# Fitting an antibody to a helical face of a hemerythrin family protein

The binder, an antibody Fv, covered a helical surface of a hemerythrin family protein from Bacteroidia. This surface was rich in acidic and other polar side chains, interspersed with lysines and tyrosines. All structures and binding effects described here were computed, not measured.

Target sequence: MIVKWTEELTVKNEKLDAEHQKWIQILNNFYEGLRDNKPKESLLELIQEMYDYTKYHFASEEEYMKSVNYPRLAEHQEKHRYFEGRIKEFYDRINDGKLVVSLEVTNFLKTWLINHIKGEDQQYSAHKG

Starting design: VH: QVQLTESGPGLVAPSQSLSITCTVSGFSLTNYDVHWVRQPPGKGLEWLVVIAFNGKKHYNSALKSRLSISKDNSKSQVFLKMNSLQTDDTAMYYCARLFFRGYWGQGTTLTVSS VL: DIELTQSPATLSVTPGDSVSLSCRASQSVSTVLHWYQQKSHESPRLLIKYASESMSGIPSRFSGSGSGTDFTLSINSVETEDFGMYFCQQGRNYPWTFGGGTKLEIK

The predicted pose of the binder on its target:
């Protein structure tokens, strides 16, 4: 397990917190696959799962931010599109044999995910209209 | 190599209970959610219940009072129970890992008949 | 609960025709709408995930579109292997739900 959910990560929203917990589990599954020397096809499947869930979760966050008239929605969406693009880039490069799945990929995903929850997501959580 | 296999009784009398086991391989139940879906003969798909990787559960609203789900992570098994069976519970019952690639078992047929 | 209404219930076509299958949700599911194909005596097969993302190995004649409440599965130049049932499924909110299905059959 590379990331553990703690209550410090809450955005004080039950649905989004459940989504963050699932997002963390998907990252941990990818780390476990790498640690256990799973074949490339299995690791690509796990990266695809990360990509799919990231898009799902970001859609949830953007719907929430719209519903509360969060003033920095566009800036937050840009960060979302950036991360979606980075995951797809990792997938494509690994699939094409131009990048080997490594702890560097895992550490990037971990660092971005945790910093986003602790930083940007706390801002919409603190917003009261 | 992700596989799900259902094992159930086949034929059950009305008012009795259904118990079906889903045995999974190629993934851990602590990492993925497992869903149950049924399909009556000649009819559509009906989502029943999920048990999540962390043990959280969600139920079909109409069937919640009759359904229960549990799992044994160490045995890679998920257990579905349905009480008070009637003839319209006759269906193919599938377990599935639906998030992301849609891995389905082959299904097991339940017939509810006297 | 989110109700999914598929139309038409049955679609009779000649191979080579192009068709569109509709799925309408009773409330927004964003893009969390998936399409399955089911042939006789088989488990469902996921064709399209997240409204428009084709699964690996799915023929390019299949495509999906839509967001919110209105979704379409399109099949360009139907082939004989495409006949069967098609279901939409939302995964946005529990309980998850399936549409009632569209039967694609030979005219």
């Amino acid at each position: 397990m590379i990331v553990k959910w703690t209550e410090e990560l809450t955005v004080k929203n039950e649905k989004l917190d459940a989504e963050h917990q699932k997002w963390i589990q998907i990252l941990n599954n990818f780390y476990e696959g790498l640690r256990d020397n799973k074949p490339k096809e299995s690791l690509l499947e796990l990266i695809q799962e990360m990509y799919d869930y990231t898009k799902y979760h970001f859609a949830s966050e953007e719907e929430y931010m719209k519903s509360v008239n969060y003033p920095r929605l566009a800036e937050h969406q840009e960060k979302h599109r950036y991360f979606e693009g980075r995951i797809k880039e990792f997938y494509d490069r690994i699939n094409d044999g131009k990048l080997v799945v490594s702890l560097e990929v895992t550490n990037f995903l971990k660092t971005w995910l945790i910093n986003h929850i602790k930083g940007e997501d706390q801002q919409y959580s603190a917003h009261k209209g | 190599q992700v596989q799900l296999t259902e094992s159930g009784p086949g034929l059950v009398a009305p008012s009795q209970s259904l118990s079906i086991t889903c045995t999974v391989s190629g993934f851990s139940l602590t990492n993925y959610d497992v869903h149950w879906v049924r399909q009556p003969p000649g009819k559509g798909l009906e989502w029943l219940v999920v048990i999540a990787f962390n043990g959280k559960k969600h139920y079909n609203s109409a069937l919640k009072s009759r359904l229960s789900i549990s799992k044994d992570n160490s045995k890679s098994q998920v257990f579905l129970k349905m009480n008070s069976l009637q003839t319209d519970d006759t269906a193919m019952y599938y377990c599935a890992r639906l998030f992301f690639r849609g891995y389905w078992g082959q299904g097991t047929t339940l017939t509810v008949s006297s | 609960d989110i109700e999914l209404t598929q139309s038409p219930a049955t679609l009779s076509v000649t191979p080579g025709d192009s068709v569109s299958l509709s799925c309408r949700a009773s409330q927004s599911v964003s893009t969390v709408l998936h399409w399955y194909q089911q042939k006789s005596h088989e488990s469902p097969r996921l064709l399209i995930k997240y409204a428009s993302e084709s699964m690996s190995g799915i023929p390019s004649r299949f495509s999906g579109s839509g967001s919110g409440t209105d979704f379409t599965l399109s099949i360009n130049s139907v082939e004989t292997e495409d006949f069967g049932m098609y279901f939409c499924q939302q995964g946005r909110n529990y309980p998850w739900t399936f549409g009632g299905g569209t039967k694609l059959e030979i005219k």

Residues are numbered sequentially along each chain, not by an antibody numbering scheme.

## 1. Heavy-chain F53W

Heavy-chain F53, in CDR-H2, lay against target K22 and Q25. Enlarging it to tryptophan left the modelled interaction about the same, and the edit was not kept. The larger ring also reached target Q21, but hydrogen bonds were both lost and gained elsewhere, perhaps cancelling any benefit.

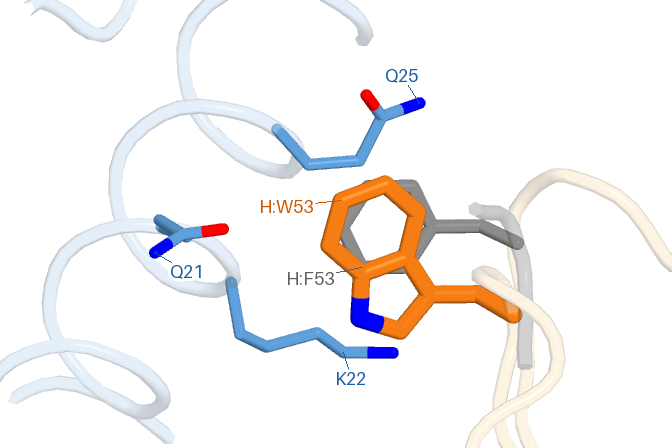
Heavy-chain F53W beside target Q21, K22 and Q25, with the old side chain gray, the new one orange and target residues blue. Each close-up shows one of several predicted models, with close polar atoms joined by dashes; a bond that most other predictions lack is treated as absent in the text.

## 2. Light-chain S30L

Light-chain S30, in CDR-L1, formed a hydrogen bond with target E63. Replacing it with leucine brought a large predicted gain, and this became the best design so far. Leucine gave up the bond and packed against target A59. Covering that small nonpolar side chain was probably worth more than a hydrogen bond that water could also supply.

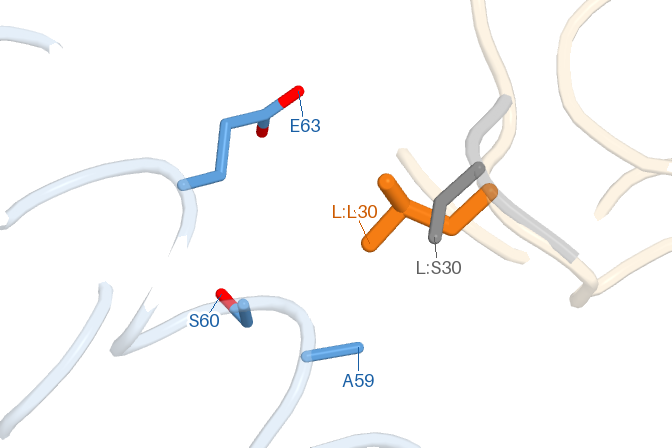
Light-chain S30L with target A59, S60 and E63.

## 3. Heavy-chain F53Y

Heavy-chain F53, now touching target Q21, K22 and Q25, was changed to tyrosine. The modelled interaction got weaker, and phenylalanine stayed. The tyrosine hydrogen-bonded to the backbone of target Q21, while heavy-chain N54 lost its bond to that residue. The hydroxyl may merely have traded one bond for another while costing more to remove from water.

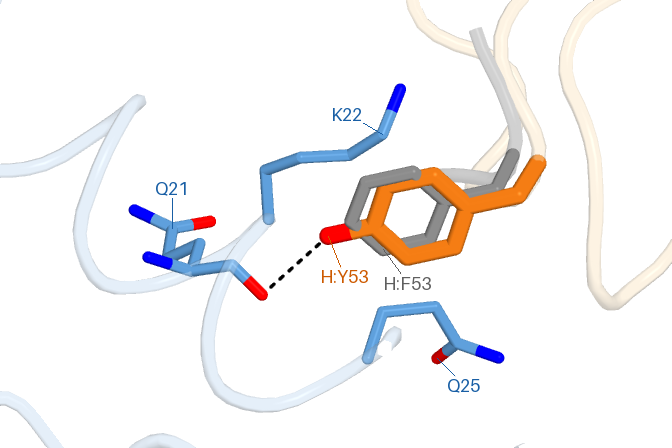
Heavy-chain F53Y with target Q21, K22 and Q25.

## 4. Heavy-chain F100L

In CDR-H3, heavy-chain F100 rested on target Q48, E49 and D52. A leucine here came out behind in the prediction and was dropped. It still touched target E49 and D52 but no longer Q48, and heavy-chain F53 and N54 lost hold of target Q21. Leucine may have covered less surface without offering a polar group in return.

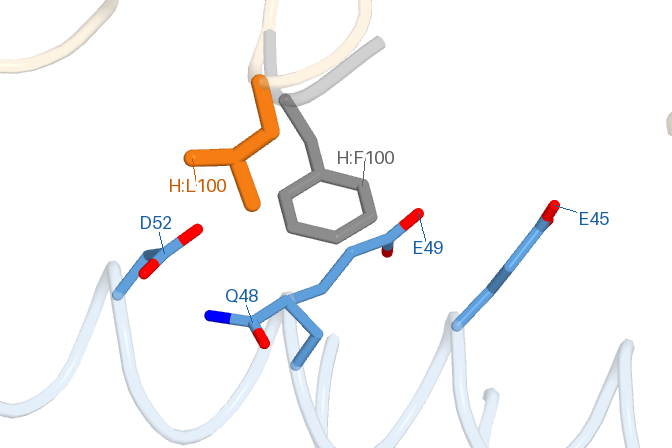
Heavy-chain F100L with target E45, Q48, E49 and D52.

## 5. Heavy-chain N31R

Heavy-chain N31, in CDR-H1, made hydrogen bonds to target Q25, N29 and E32. Substituting arginine gave a predicted loss, so asparagine remained. Arginine formed a salt bridge with target E32 and still touched N29, but the hydrogen bonds to Q25 and N29 vanished, including one from the backbone of heavy-chain T30. The charge pair apparently could not replace a compact polar network.

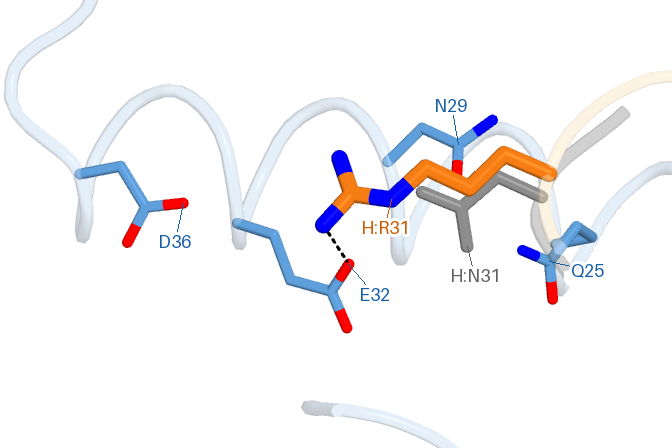
Heavy-chain N31R with target Q25, N29, E32 and D36.

## 6. Light-chain V32A

Light-chain V32, in CDR-L1, packed against target Y56 and was trimmed to alanine. The modelled interaction got stronger, and the edit was carried forward. Alanine still met target Y56, while light-chain L30 spread onto target Y56 and S60, and light-chain R92 onto target K15. Removing bulk probably let these neighbours settle closer.

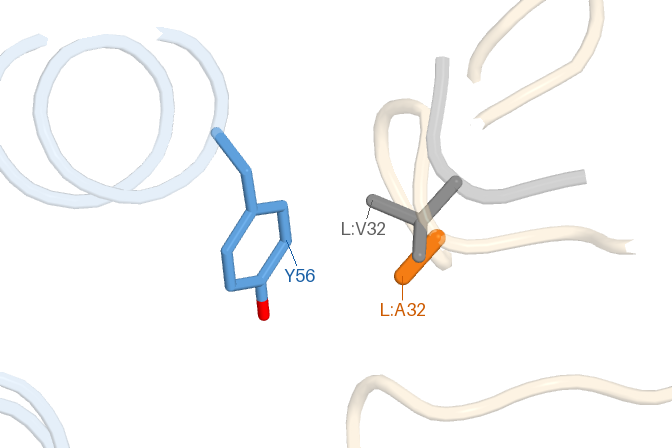
Light-chain V32A with target Y56.

## 7. Heavy-chain F53W

On this updated background, heavy-chain F53 touched only target Q25, and tryptophan was tried again. The prediction showed no clear change, so phenylalanine was retained. Tryptophan spanned target Q21, K22 and Q25 and hydrogen-bonded to Q25. Extra contact with these flexible, polar side chains seemed to be worth little.

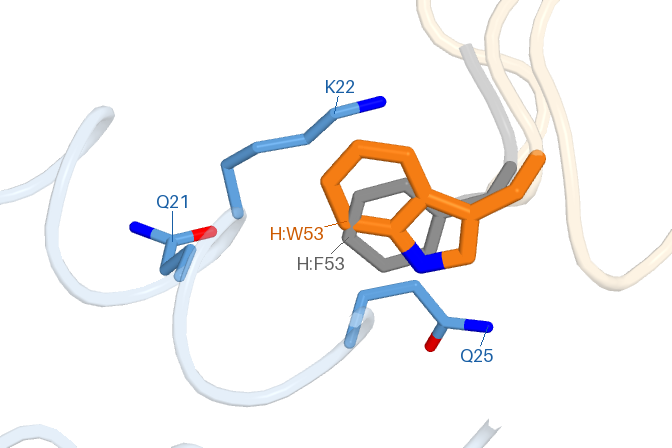
Heavy-chain F53W with target Q21, K22 and Q25.

## 8. Light-chain R92Y

Light-chain R92, in CDR-L3, hydrogen-bonded to target Y56 and S60 and lay against K15, despite their like charges. Changing it to tyrosine caused a large predicted loss, and the edit was discarded. Tyrosine kept a backbone bond to target K15 and packed on K15 and Y56, but the bonds to Y56 and S60 disappeared. Arginine's hydrogen bonding, and perhaps its charge on this acidic face, evidently outweighed the repulsion.

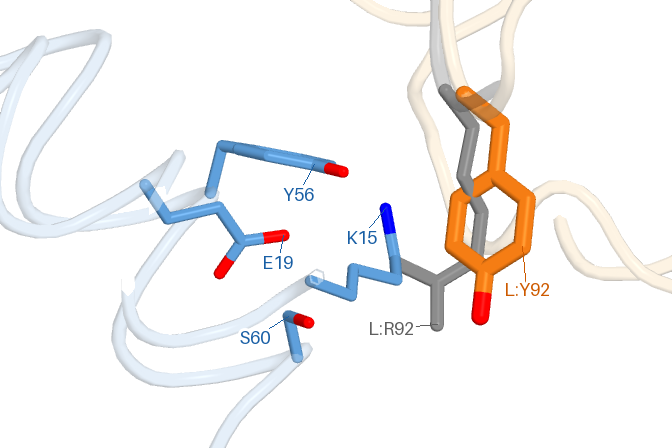
Light-chain R92Y with target K15, E19, Y56 and S60.

## 9. Heavy-chain Y103K

Heavy-chain Y103, at the end of CDR-H3, formed a hydrogen bond with target E45. With lysine in its place, the design came out about level in the prediction, and tyrosine stayed. Lysine found no lasting contact with the target, which suggested that the bond to E45 contributed little.

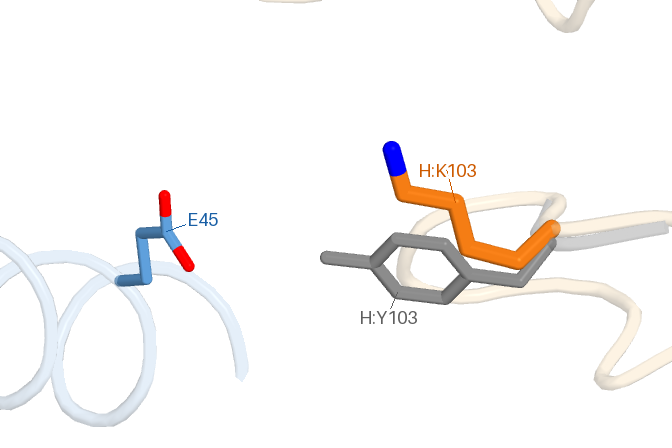
Heavy-chain Y103K with target E45.

## 10. Light-chain L30P

Light-chain L30, by now lying across target Y56, A59, S60 and E63, was replaced with proline. The modelled interaction got much weaker, so leucine was kept. Proline touched only target S60 and E63, and light-chain R92 lost its backbone bond to target K15. Like the original serine, proline left target A59 uncovered, and its rigid backbone may also have disturbed the loop.

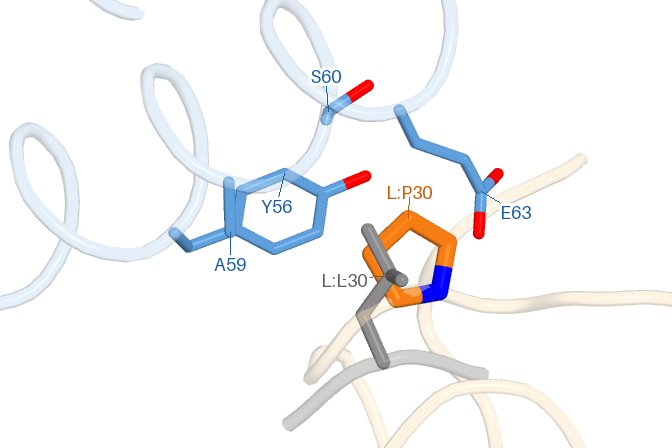
Light-chain L30P with target Y56, A59, S60 and E63.

## 11. Heavy-chain F100E

Heavy-chain F100, at this stage touching only target E49, was changed to glutamate. The result came out ahead in the prediction and became the best design so far. Glutamate packed against target E49 and D52, despite sharing their charge. Heavy-chain Y32 regained a hydrogen bond to target E49, and heavy-chain R101 packed against the same residue. Unlike leucine, glutamate may have helped organize these polar neighbours, although its own contacts did not explain the gain.

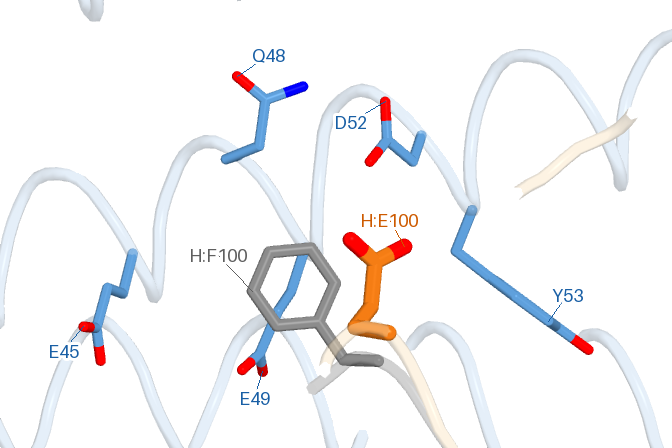
Heavy-chain F100E with target E45, Q48, E49, D52 and Y53.

## 12. Heavy-chain R97H

Heavy-chain R97, in CDR-H3, made a salt bridge with target E49. Exchanging it for histidine led to a predicted loss, and arginine was retained. Histidine made no stable target contact, and heavy-chain F99 came away from target K22, I26 and E49. Although heavy-chain E100 gained a salt bridge to target K22, the shorter, mostly neutral histidine probably left the loop poorly anchored.

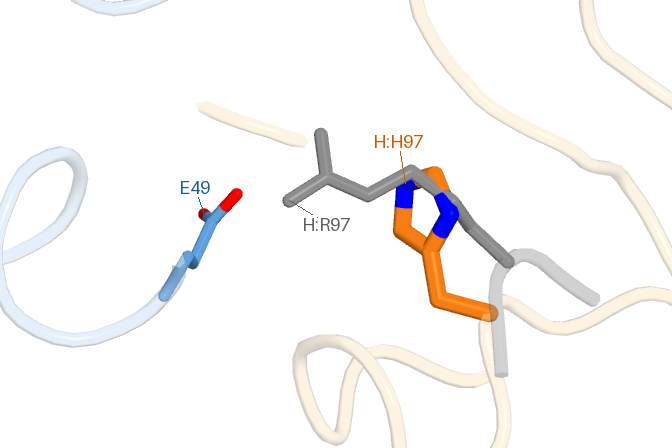
Heavy-chain R97H with target E49.

## 13. Heavy-chain Y103R

Heavy-chain Y103, no longer in persistent contact with the target, was changed to arginine. The modelled interaction weakened, and the edit was set aside. Arginine found no partner on the target either, while heavy-chain Y32 lost target E49 and heavy-chain N54 lost target Q21. The effect was presumably indirect.

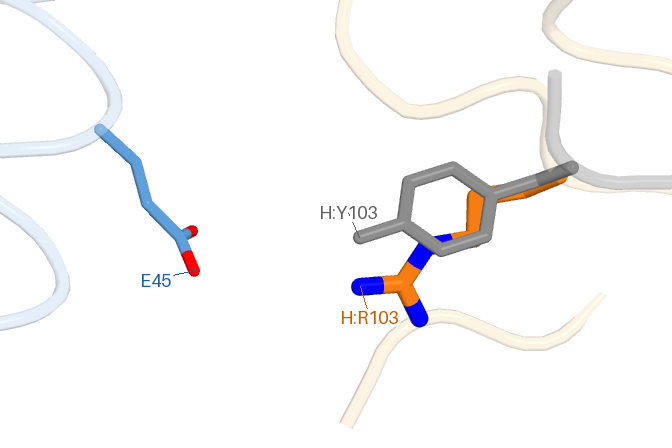
Heavy-chain Y103R with target E45.

## 14. Heavy-chain Y103A

The same heavy-chain tyrosine, still without a direct partner, was shortened to alanine. This design fell behind in the prediction and was not kept. Alanine also stayed clear of the target, while heavy-chain T30, Y32 and F99 lost contacts and E100 gained a salt bridge to target K22. Tyrosine may have supported the nearby loops, though the contacts did not explain why lysine had been tolerated on an earlier background.

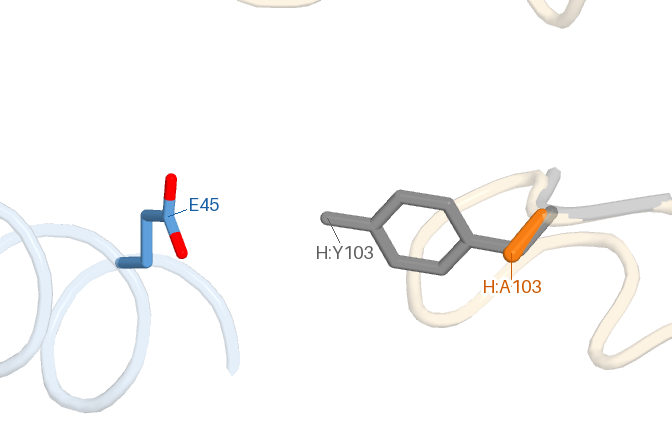
Heavy-chain Y103A with target E45.

## The resulting design

The best design overall came from step 11 and combined light-chain S30L and V32A with heavy-chain F100E. It showed a large predicted gain over the start, with a confidently modelled interface.

Final design: VH: QVQLTESGPGLVAPSQSLSITCTVSGFSLTNYDVHWVRQPPGKGLEWLVVIAFNGKKHYNSALKSRLSISKDNSKSQVFLKMNSLQTDDTAMYYCARLFERGYWGQGTTLTVSS VL: DIELTQSPATLSVTPGDSVSLSCRASQSVLTALHWYQQKSHESPRLLIKYASESMSGIPSRFSGSGSGTDFTLSINSVETEDFGMYFCQQGRNYPWTFGGGTKLEIK

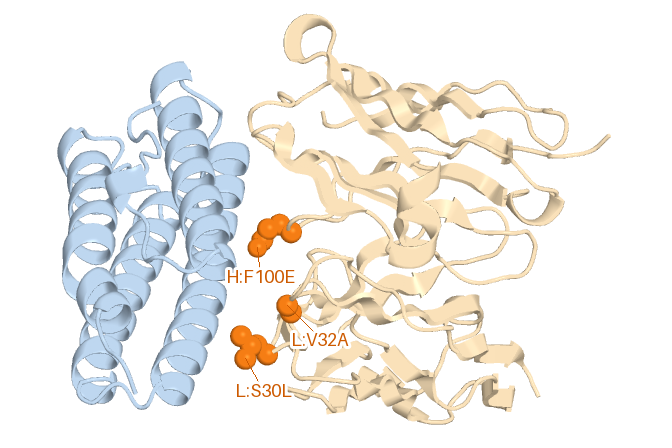
The whole final complex, with the target pale blue, the binder pale orange and the side chains that differ from the start as orange spheres.

## What this target wants from a binder

Around target Y56, A59 and S60, the predictions favored leucine at light-chain 30, a small alanine at 32 and a hydrogen-bonding arginine at 92. On the heavy chain, they favored asparagine at 31 for target Q25, N29 and E32, and arginine at 97 for target E49. Glutamate was preferred at heavy-chain 100, so a nearby like charge was not in itself disqualifying.

The predictions argued most strongly against proline at light-chain 30 and tyrosine at light-chain 92. On the heavy chain, they disfavored arginine at 31, tyrosine at 53, histidine at 97, leucine at 100, and arginine or alanine at 103, while tryptophan at 53 added nothing clear. Overall, they favored covering the target's nonpolar patch closely while preserving the polar networks around it.